Student: A leucine stands out in this target, following a histidine and beginning a run of three leucines in a helix. The protein is a DUF5615 domain-containing protein from unclassified Bacteroidota, possibly just one domain of it.

The target sequence is: MKFILDAHIPPSLCDIFKRNGYKAMHTMNLPHKNESSDKEICKAAKKQGLIVITKDSDFYYSHLLLNEPEKLLLLKTGNISTQKLKSVFLKYLPEITKAFKTHNLIELHKDCLIY

The starting binder, a nanobody, is: DVQLVESGGGLVHPGGSLRLSCAASGRGGSIYSMGWFRQAPGKDREFVAAITWSTGTTYYADSVQGRFTISRDNDKNSVYLQMNSLKPEDTAVYYCAARLLYYDGGTRRYTPYWGRGTQVTVSS

Modelled complex:
């Protein structure tokens, strides 16, 4: 199971996925880095089978209407510290990965998942 | 199969109004969502507005918020885009899009569809 993190998400969050046996990349790892367009991110995700992780509602609308990206983790945590965000991810990561086996859109809130 | 047919495009002066319509026809799954994207010459396609079918929840791009209104008619499998206070930067081909839900052996499958597009030109 593989992930790509949007430019607005701390790159250090990739370490949480990697330590738990998953592949993760950040838009910094794309040719245009953090200036990568939504279209470039979705193309990379489709080509490599990546789950897109973002706070951006434009990805939600594209997923809703076009199935692009096919799998989306939408962050609804608000403005919280990187340390707090890491702790929320660590708490929910096992359920997130299980849910993506049967679901394509998951919302991560501070205190729950919605799918 | 399912076809999306747009209508209502045309030429209008700045500050004018147009109403776009899109009907889903043919045999297929249930409509999950419908909406509009637009593409100006030399630019990437961009989101305009969407509506979810079950709840009627609406979504708008920031550039059209307060000027455009999306609505649906469930009985006609149709979506509408009321465009007010049109600006030259609204000039584009407007595409209807829909995502339909299919049940395939107990598994849900979502399939996207696109219309052919309708030209909207805002010019003096």
């Amino acid at each position: 199971m593989k992930f790509i993190l949007d430019a607005h998400i701390p790159p250090s969050l990739c370490d949480i996925f990697k330590r738990n046996g998953y592949k993760a990349m950040h838009t910094m790892n794309l040719p245009h880095k953090n200036e990568s367009s939504d279209k470039e991110i979705c193309k990379a995700a489709k080509k490599q089978g990546l789950i897109v992780i973002t706070k951006d509602s434009d990805f939600y609308y594209s997923h809703l209407l076009l199935n692009e990206p096919e799998k989306l983790l939408l962050l609804k945590t608000g403005n919280i510290s990187t340390q707090k965000l890491k702790s929320v991810f660590l708490k929910y990561l096992p359920e997130i990965t299980k849910a993506f086996k049967t679901h394509n859109l998951i919302e991560l809130h501070k205190d729950c998942l919605i799918y | 199969d399912v076809q999306l047919v747009e209508s209502g495009g045309g030429l209008v002066h700045p500050g004018g109004s147009l109403r776009l319509s899109c009907a889903a026809s043919g045999r297929g799954g249930s409509i999950y969502s419908m909406g509009w994207f637009r593409q100006a010459p030399g630019k990437d396609r961009e989101f305009v507005a969407a509506i979810t079918w079950s709840t009627g929840t609406t979504y708008y791009a920031d550039s059209v918020q307060g000027r455009f209104t999306i609505s649906r008619d469930n009985d006609k499998n149709s979506v509408y885009l009321q465009m007010n206070s049109l600006k030259p930067e609204d000039t584009a081909v407007y595409y209807c899009a829909a995502r339909l839900l299919y049940y395939d052996g107990g598994t849900r499958r979502y399939t996207p569809y696109w219309g052919r597009g309708t030209q909207v030109t805002v010019s003096s």

Tutor: Numbering runs sequentially along each chain, without an antibody scheme. All structures and outcomes here are computed, not measured. Each candidate is compared with the baseline, the best design so far. The starting nanobody has no reliably predicted position on the target.

Student: What comes of Ser33Ala + Thr52Arg + Leu100Phe, one replacement in each of the binder's CDR loops?

Tutor: The ranking is about the same, so the baseline stays. The binder's position remains uncertain, leaving no dependable contacts to interpret.

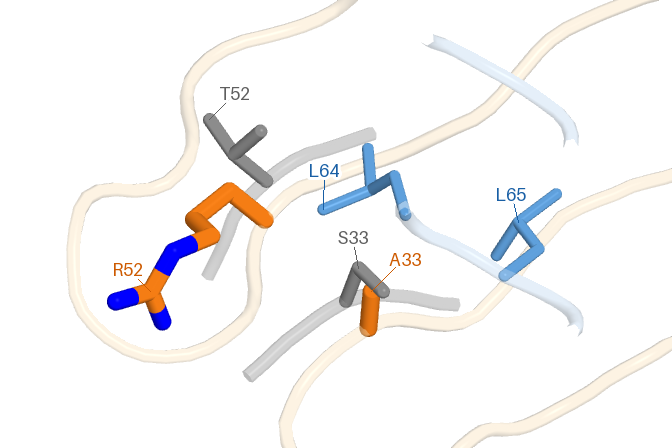
Ser33Ala and Thr52Arg are shown with target Leu64 and Leu65, with old side chains gray, new ones orange and target residues blue. Each close-up shows one of several predicted models, with close polar atoms joined by dashes; the text goes by what most predictions agree on, which may be fewer bonds.

Student: And Gly35His, in CDR1?

Tutor: It ranks lower and is dropped. Histidine puts a polar ring where there was no side chain, but without a settled pose, crowding is only a guess.

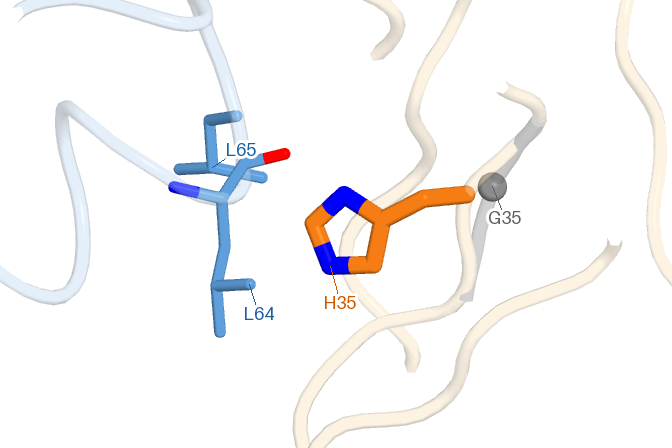
Gly35His appears with target Leu64 and Leu65, the old binder laid onto the new pose.

Student: How does Ala50Asn in CDR2 fare?

Tutor: It is predicted to be harmful. A methyl group becomes a larger amide that needs hydrogen-bond partners. Neither version docks convincingly, so the cause is unclear.

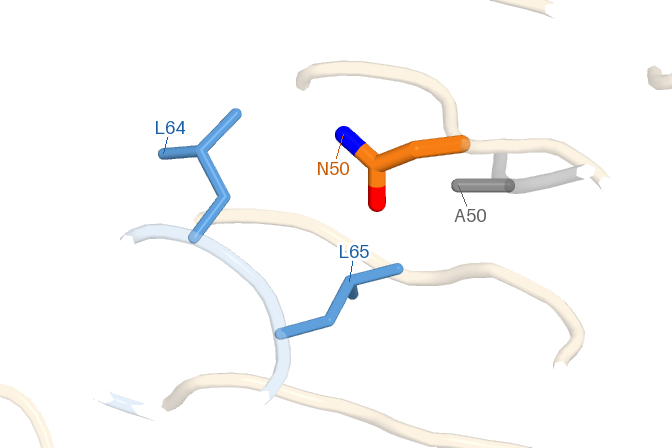
Ala50Asn is shown with target Leu64 and Leu65.

Student: What about Ser33Asn in CDR1?

Tutor: The modelled interaction gets weaker, and serine stays. The side chain grows while remaining polar, but the placement is again too uncertain to explain the loss.

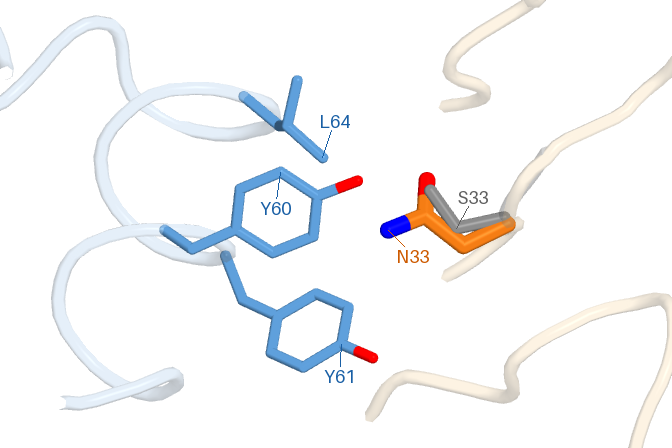
Ser33Asn appears with target Tyr60, Tyr61 and Leu64, the old binder laid onto the new pose.

Student: Suppose we take Gly35Tyr + Arg99Ala + Tyr110Phe.

Tutor: That candidate is predicted to bind worse. CDR1 gains a ring, while CDR3 loses a charge and a hydroxyl. No trustworthy pose emerges, and the blame cannot be divided among them.

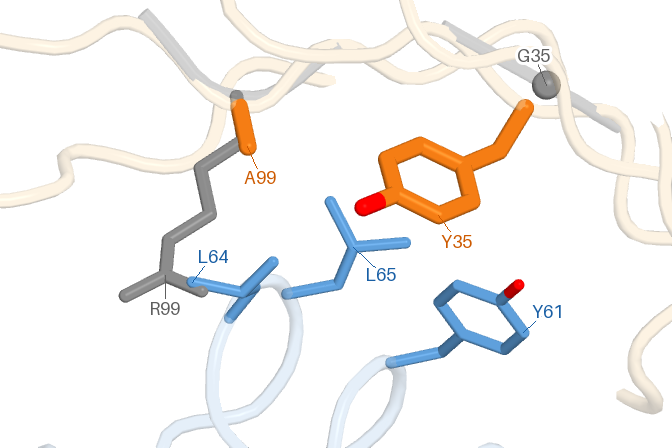
Arg99Ala and Gly35Tyr appear with target Tyr61, Leu64 and Leu65, the old binder laid onto the new pose.

Student: What does Arg108Lys do in CDR3?

Tutor: It is predicted to be harmless, with no real gain, so arginine stays. The positive charge is preserved, and the lysine makes no lasting contact with the target.

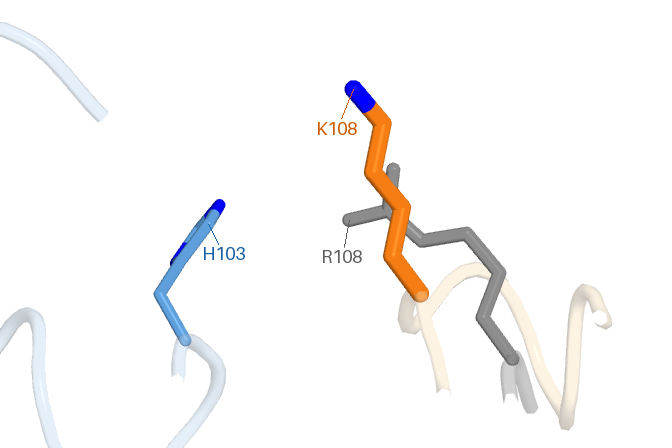
Arg108Lys is shown with target His103.

Student: And Tyr32Leu + Thr52Arg + Pro112Lys?

Tutor: This combination ranks lower and is set aside. It removes an aromatic ring and a rigid proline while adding positive charge. With the docking unresolved, contacts offer no explanation.

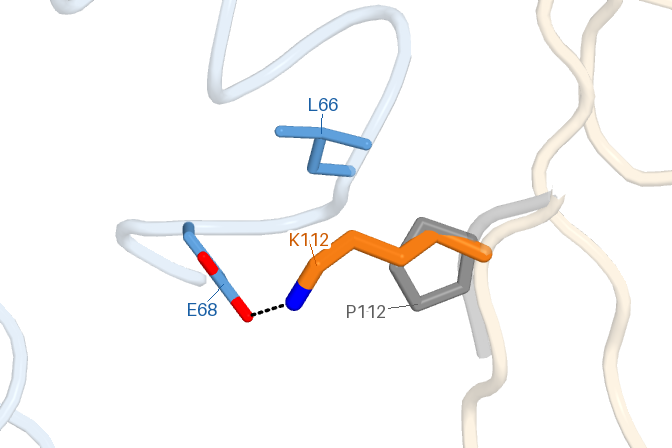
Pro112Lys appears with target Leu66 and Glu68, the old binder laid onto the new pose.

Student: How about Thr52Arg + Ser54Arg + Arg99Lys?

Tutor: The modelled interaction gets much stronger, and this becomes the baseline. The binder now has a defined position against the target's leucine-rich helix. In CDR3, Lys99 lies against target Leu64, Leu65 and Asn67, and hydrogen-bonds to Asn67 and the backbone of His63. Lysine plausibly suits this spot because its hydrocarbon stem can lie along leucines while its amine reaches polar partners. The new CDR2 arginines make no persistent contact in this candidate. Still, the replacements arrive together, so lysine cannot take sole credit.

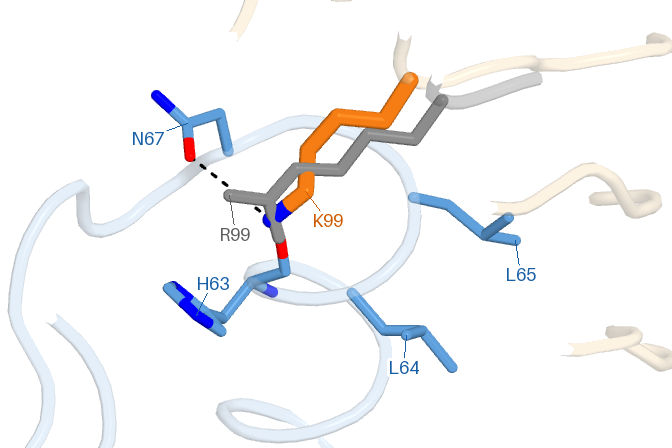
Arg99Lys is shown with target His63, Leu64, Leu65 and Asn67.

Student: From there, what happens with Ser33Tyr?

Tutor: It ranks far lower, so serine stays. Binder Ser33 rests against target Leu64 and hydrogen-bonds to its backbone. With tyrosine, the whole pose becomes unreliable, suggesting too little room for a ring so close to the helix.

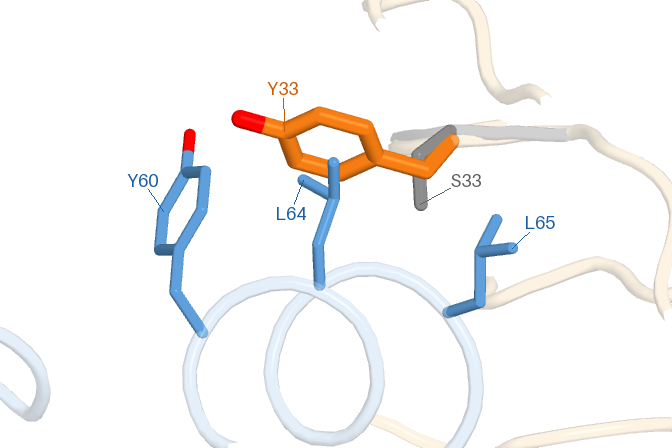
Ser33Tyr appears with target Tyr60, Leu64 and Leu65, the variant laid onto the earlier design's pose.

Student: And Tyr59Asn, in CDR2?

Tutor: The ranking is essentially unchanged, and the baseline holds. Binder Tyr59 hydrogen-bonds to target Tyr60 and touches Tyr60, Tyr61 and Leu64. Asparagine keeps only the Tyr61 contact, while binder Ala97 newly meets target Leu65. That gain may offset the losses, or the tyrosine may contribute less than its contacts suggest.

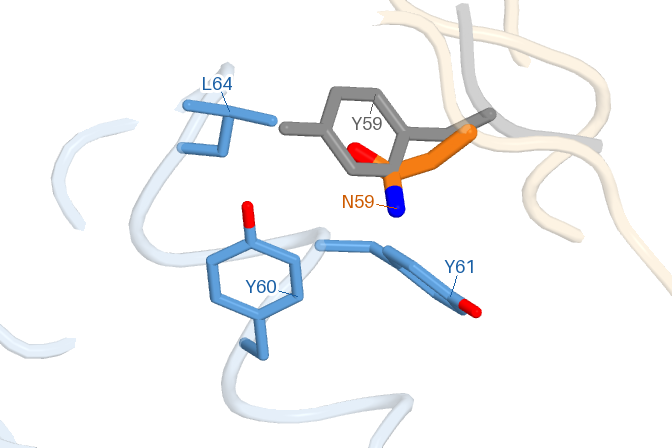
Tyr59Asn is shown with target Tyr60, Tyr61 and Leu64.

Student: What does Lys99Tyr bring?

Tutor: It is predicted to be very harmful, and lysine is retained. The binder no longer settles into a dependable position. A rigid ring probably cannot reproduce the way lysine runs past the target's leucines to reach Asn67 and the His63 backbone.

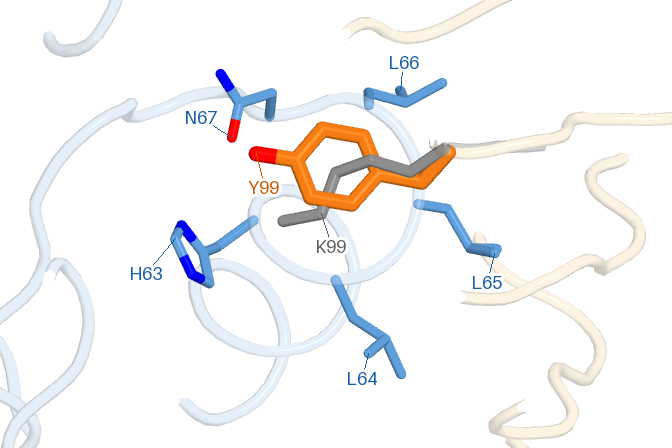
Lys99Tyr appears with target His63 through Asn67, the variant laid onto the earlier design's pose.

Student: How does Tyr59Ile compare?

Tutor: It is predicted to bind better and is carried forward. Isoleucine stays against target Tyr60, giving up the hydrogen bond and, in this model, the Tyr61 and Leu64 contacts. Elsewhere, binder Phe37 gains contact with target Tyr61 and Ala97 with Leu65, although binder Tyr32 loses Leu64. A compact hydrophobic side chain may let the helix sit more snugly against the framework. Asparagine also brings Ala97 into contact, so that alone is unlikely to explain the gain.

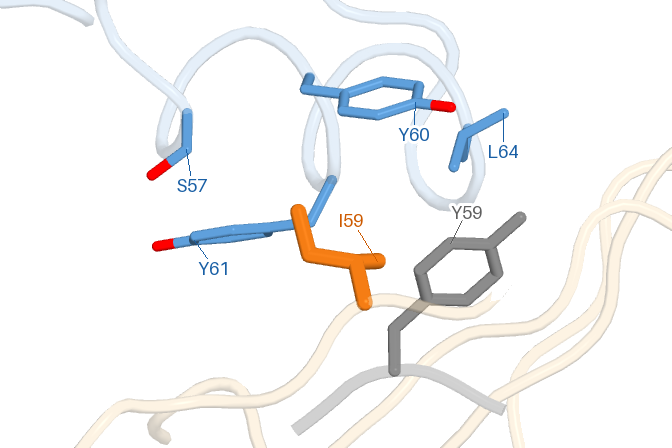
Tyr59Ile is shown with target Ser57, Tyr60, Tyr61 and Leu64.

Student: What about Ser33Ala by itself?

Tutor: The replacement is predicted to be helpful and joins the baseline. Alanine loses serine's hydrogen bond but still touches target Leu64. Binder Tyr32 now leans on target His63 and Leu64, and Lys99 picks up Leu65 again. Small size and a nonpolar surface seem to matter more here than the bond, which fits the losses with asparagine and tyrosine. The first candidate includes this same replacement without benefit, but has different accompanying changes and no settled pose.

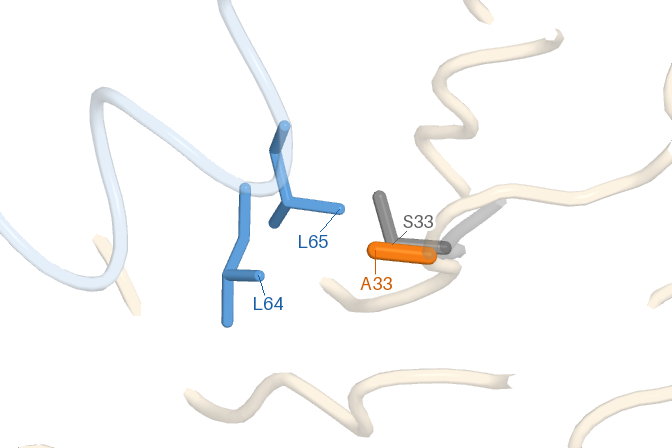
Ser33Ala is shown with target Leu64 and Leu65.

Student: And Tyr32Trp + Thr57Val + Ile59Tyr?

Tutor: The modelled interaction gets weaker, so none is kept. Binder Tyr32 hydrogen-bonds to target His63 and lies against His63 and Leu64, whereas tryptophan only grazes Leu64. Valine loses Thr57's faint touch on target Tyr60. Tyr59 recovers its hydrogen bond to Tyr60 and its Leu64 contact, but binder Phe37 loses target Tyr61, and Arg52, engaged in the baseline, loses Leu64 and Leu105. The larger rings may shift the binder, though this combination cannot isolate a cause.

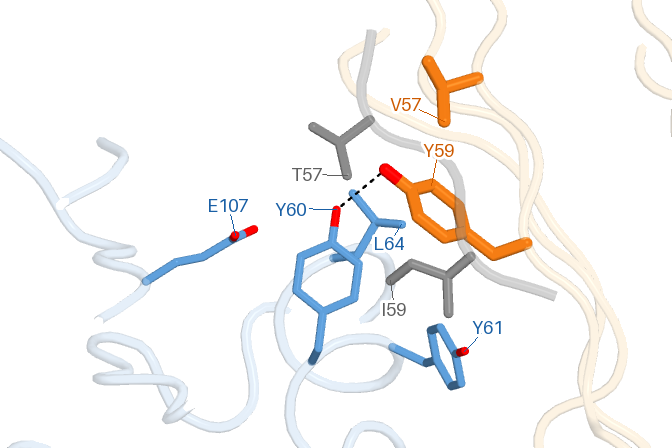
Ile59Tyr and Thr57Val are shown with target Tyr60, Tyr61, Leu64 and Glu107.

Student: What is the outcome for Ile59Thr?

Tutor: It ranks lower, and isoleucine stays. In the current baseline, Ile59 touches both target Tyr60 and Tyr61, and so does threonine, so the contacts do not explain the difference. Perhaps a smaller, more polar side chain covers those rings less well.

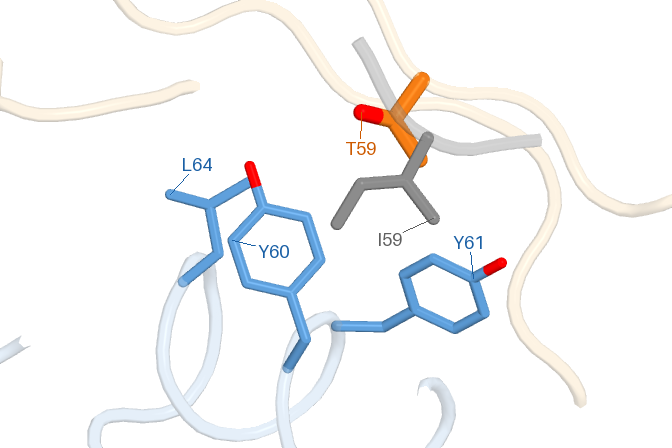
Ile59Thr is shown with target Tyr60, Tyr61 and Leu64.

Student: And Thr111Ile, in CDR3?

Tutor: It is predicted to be harmless but no improvement, so threonine remains. Neither side chain steadily touches the target, so the added hydrophobic surface apparently finds no partner.

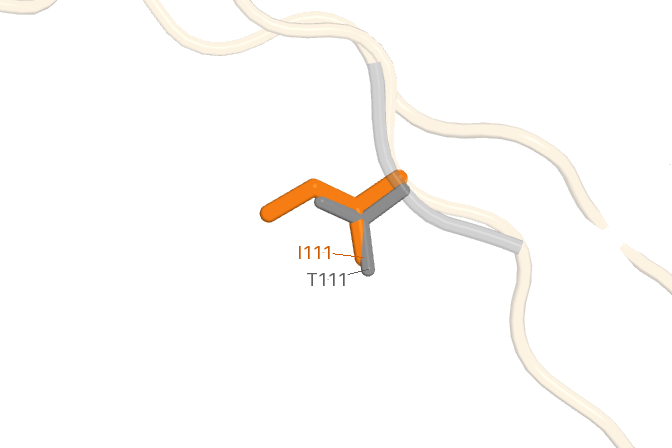
Thr111Ile is shown with no target residue close enough to draw.

Student: Which design comes out best overall?

Tutor: The one carrying Ser33Ala + Thr52Arg + Ser54Arg + Tyr59Ile + Arg99Lys. It ranks far higher than the start, and its predicted interface is moderately confident.

Its sequence is: DVQLVESGGGLVHPGGSLRLSCAASGRGGSIYAMGWFRQAPGKDREFVAAIRWRTGTTIYADSVQGRFTISRDNDKNSVYLQMNSLKPEDTAVYYCAAKLLYYDGGTRRYTPYWGRGTQVTVSS

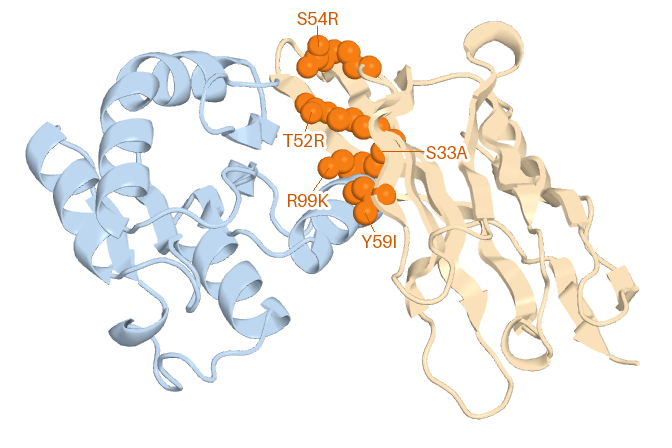
The whole final complex shows the target in pale blue and the binder in pale orange, with side chains that differ from the start as orange spheres.

Student: So what does this target want from a binder?

Tutor: The predictions favor a hydrophobic cradle for the target helix bearing Tyr60, Tyr61, Leu64, Leu65 and Leu66. The binder's framework supplies much of it: Phe37 and Phe47 meet Tyr61 and Leu65, and Phe37 and Trp114 meet Leu66. From the loops, Ala50 touches Leu65 and Pro112 touches Leu66.

The best-supported choices on the binder are a small alanine at 33 beside target Leu64, a compact hydrophobic isoleucine at 59 against the target's tyrosines, and a flexible lysine at 99 reaching Asn67 and the His63 backbone.

Around the edge of the final model, binder Tyr32 hydrogen-bonds to target His63, Arg52 forms a salt bridge with Glu107, and Arg54 hydrogen-bonds to the Tyr115 backbone. Binder Arg108 and Tyr110 touch target Thr102 and Asn104. The individual worth of these edge contacts is less certain.

Above all, the predictions argue against tyrosine at binder positions 33 and 99. They also disfavor threonine at 59 and, on weaker evidence, larger side chains at 35 and 50. An extra hydrogen bond is not expected to help if it comes at the cost of a close fit around the helix.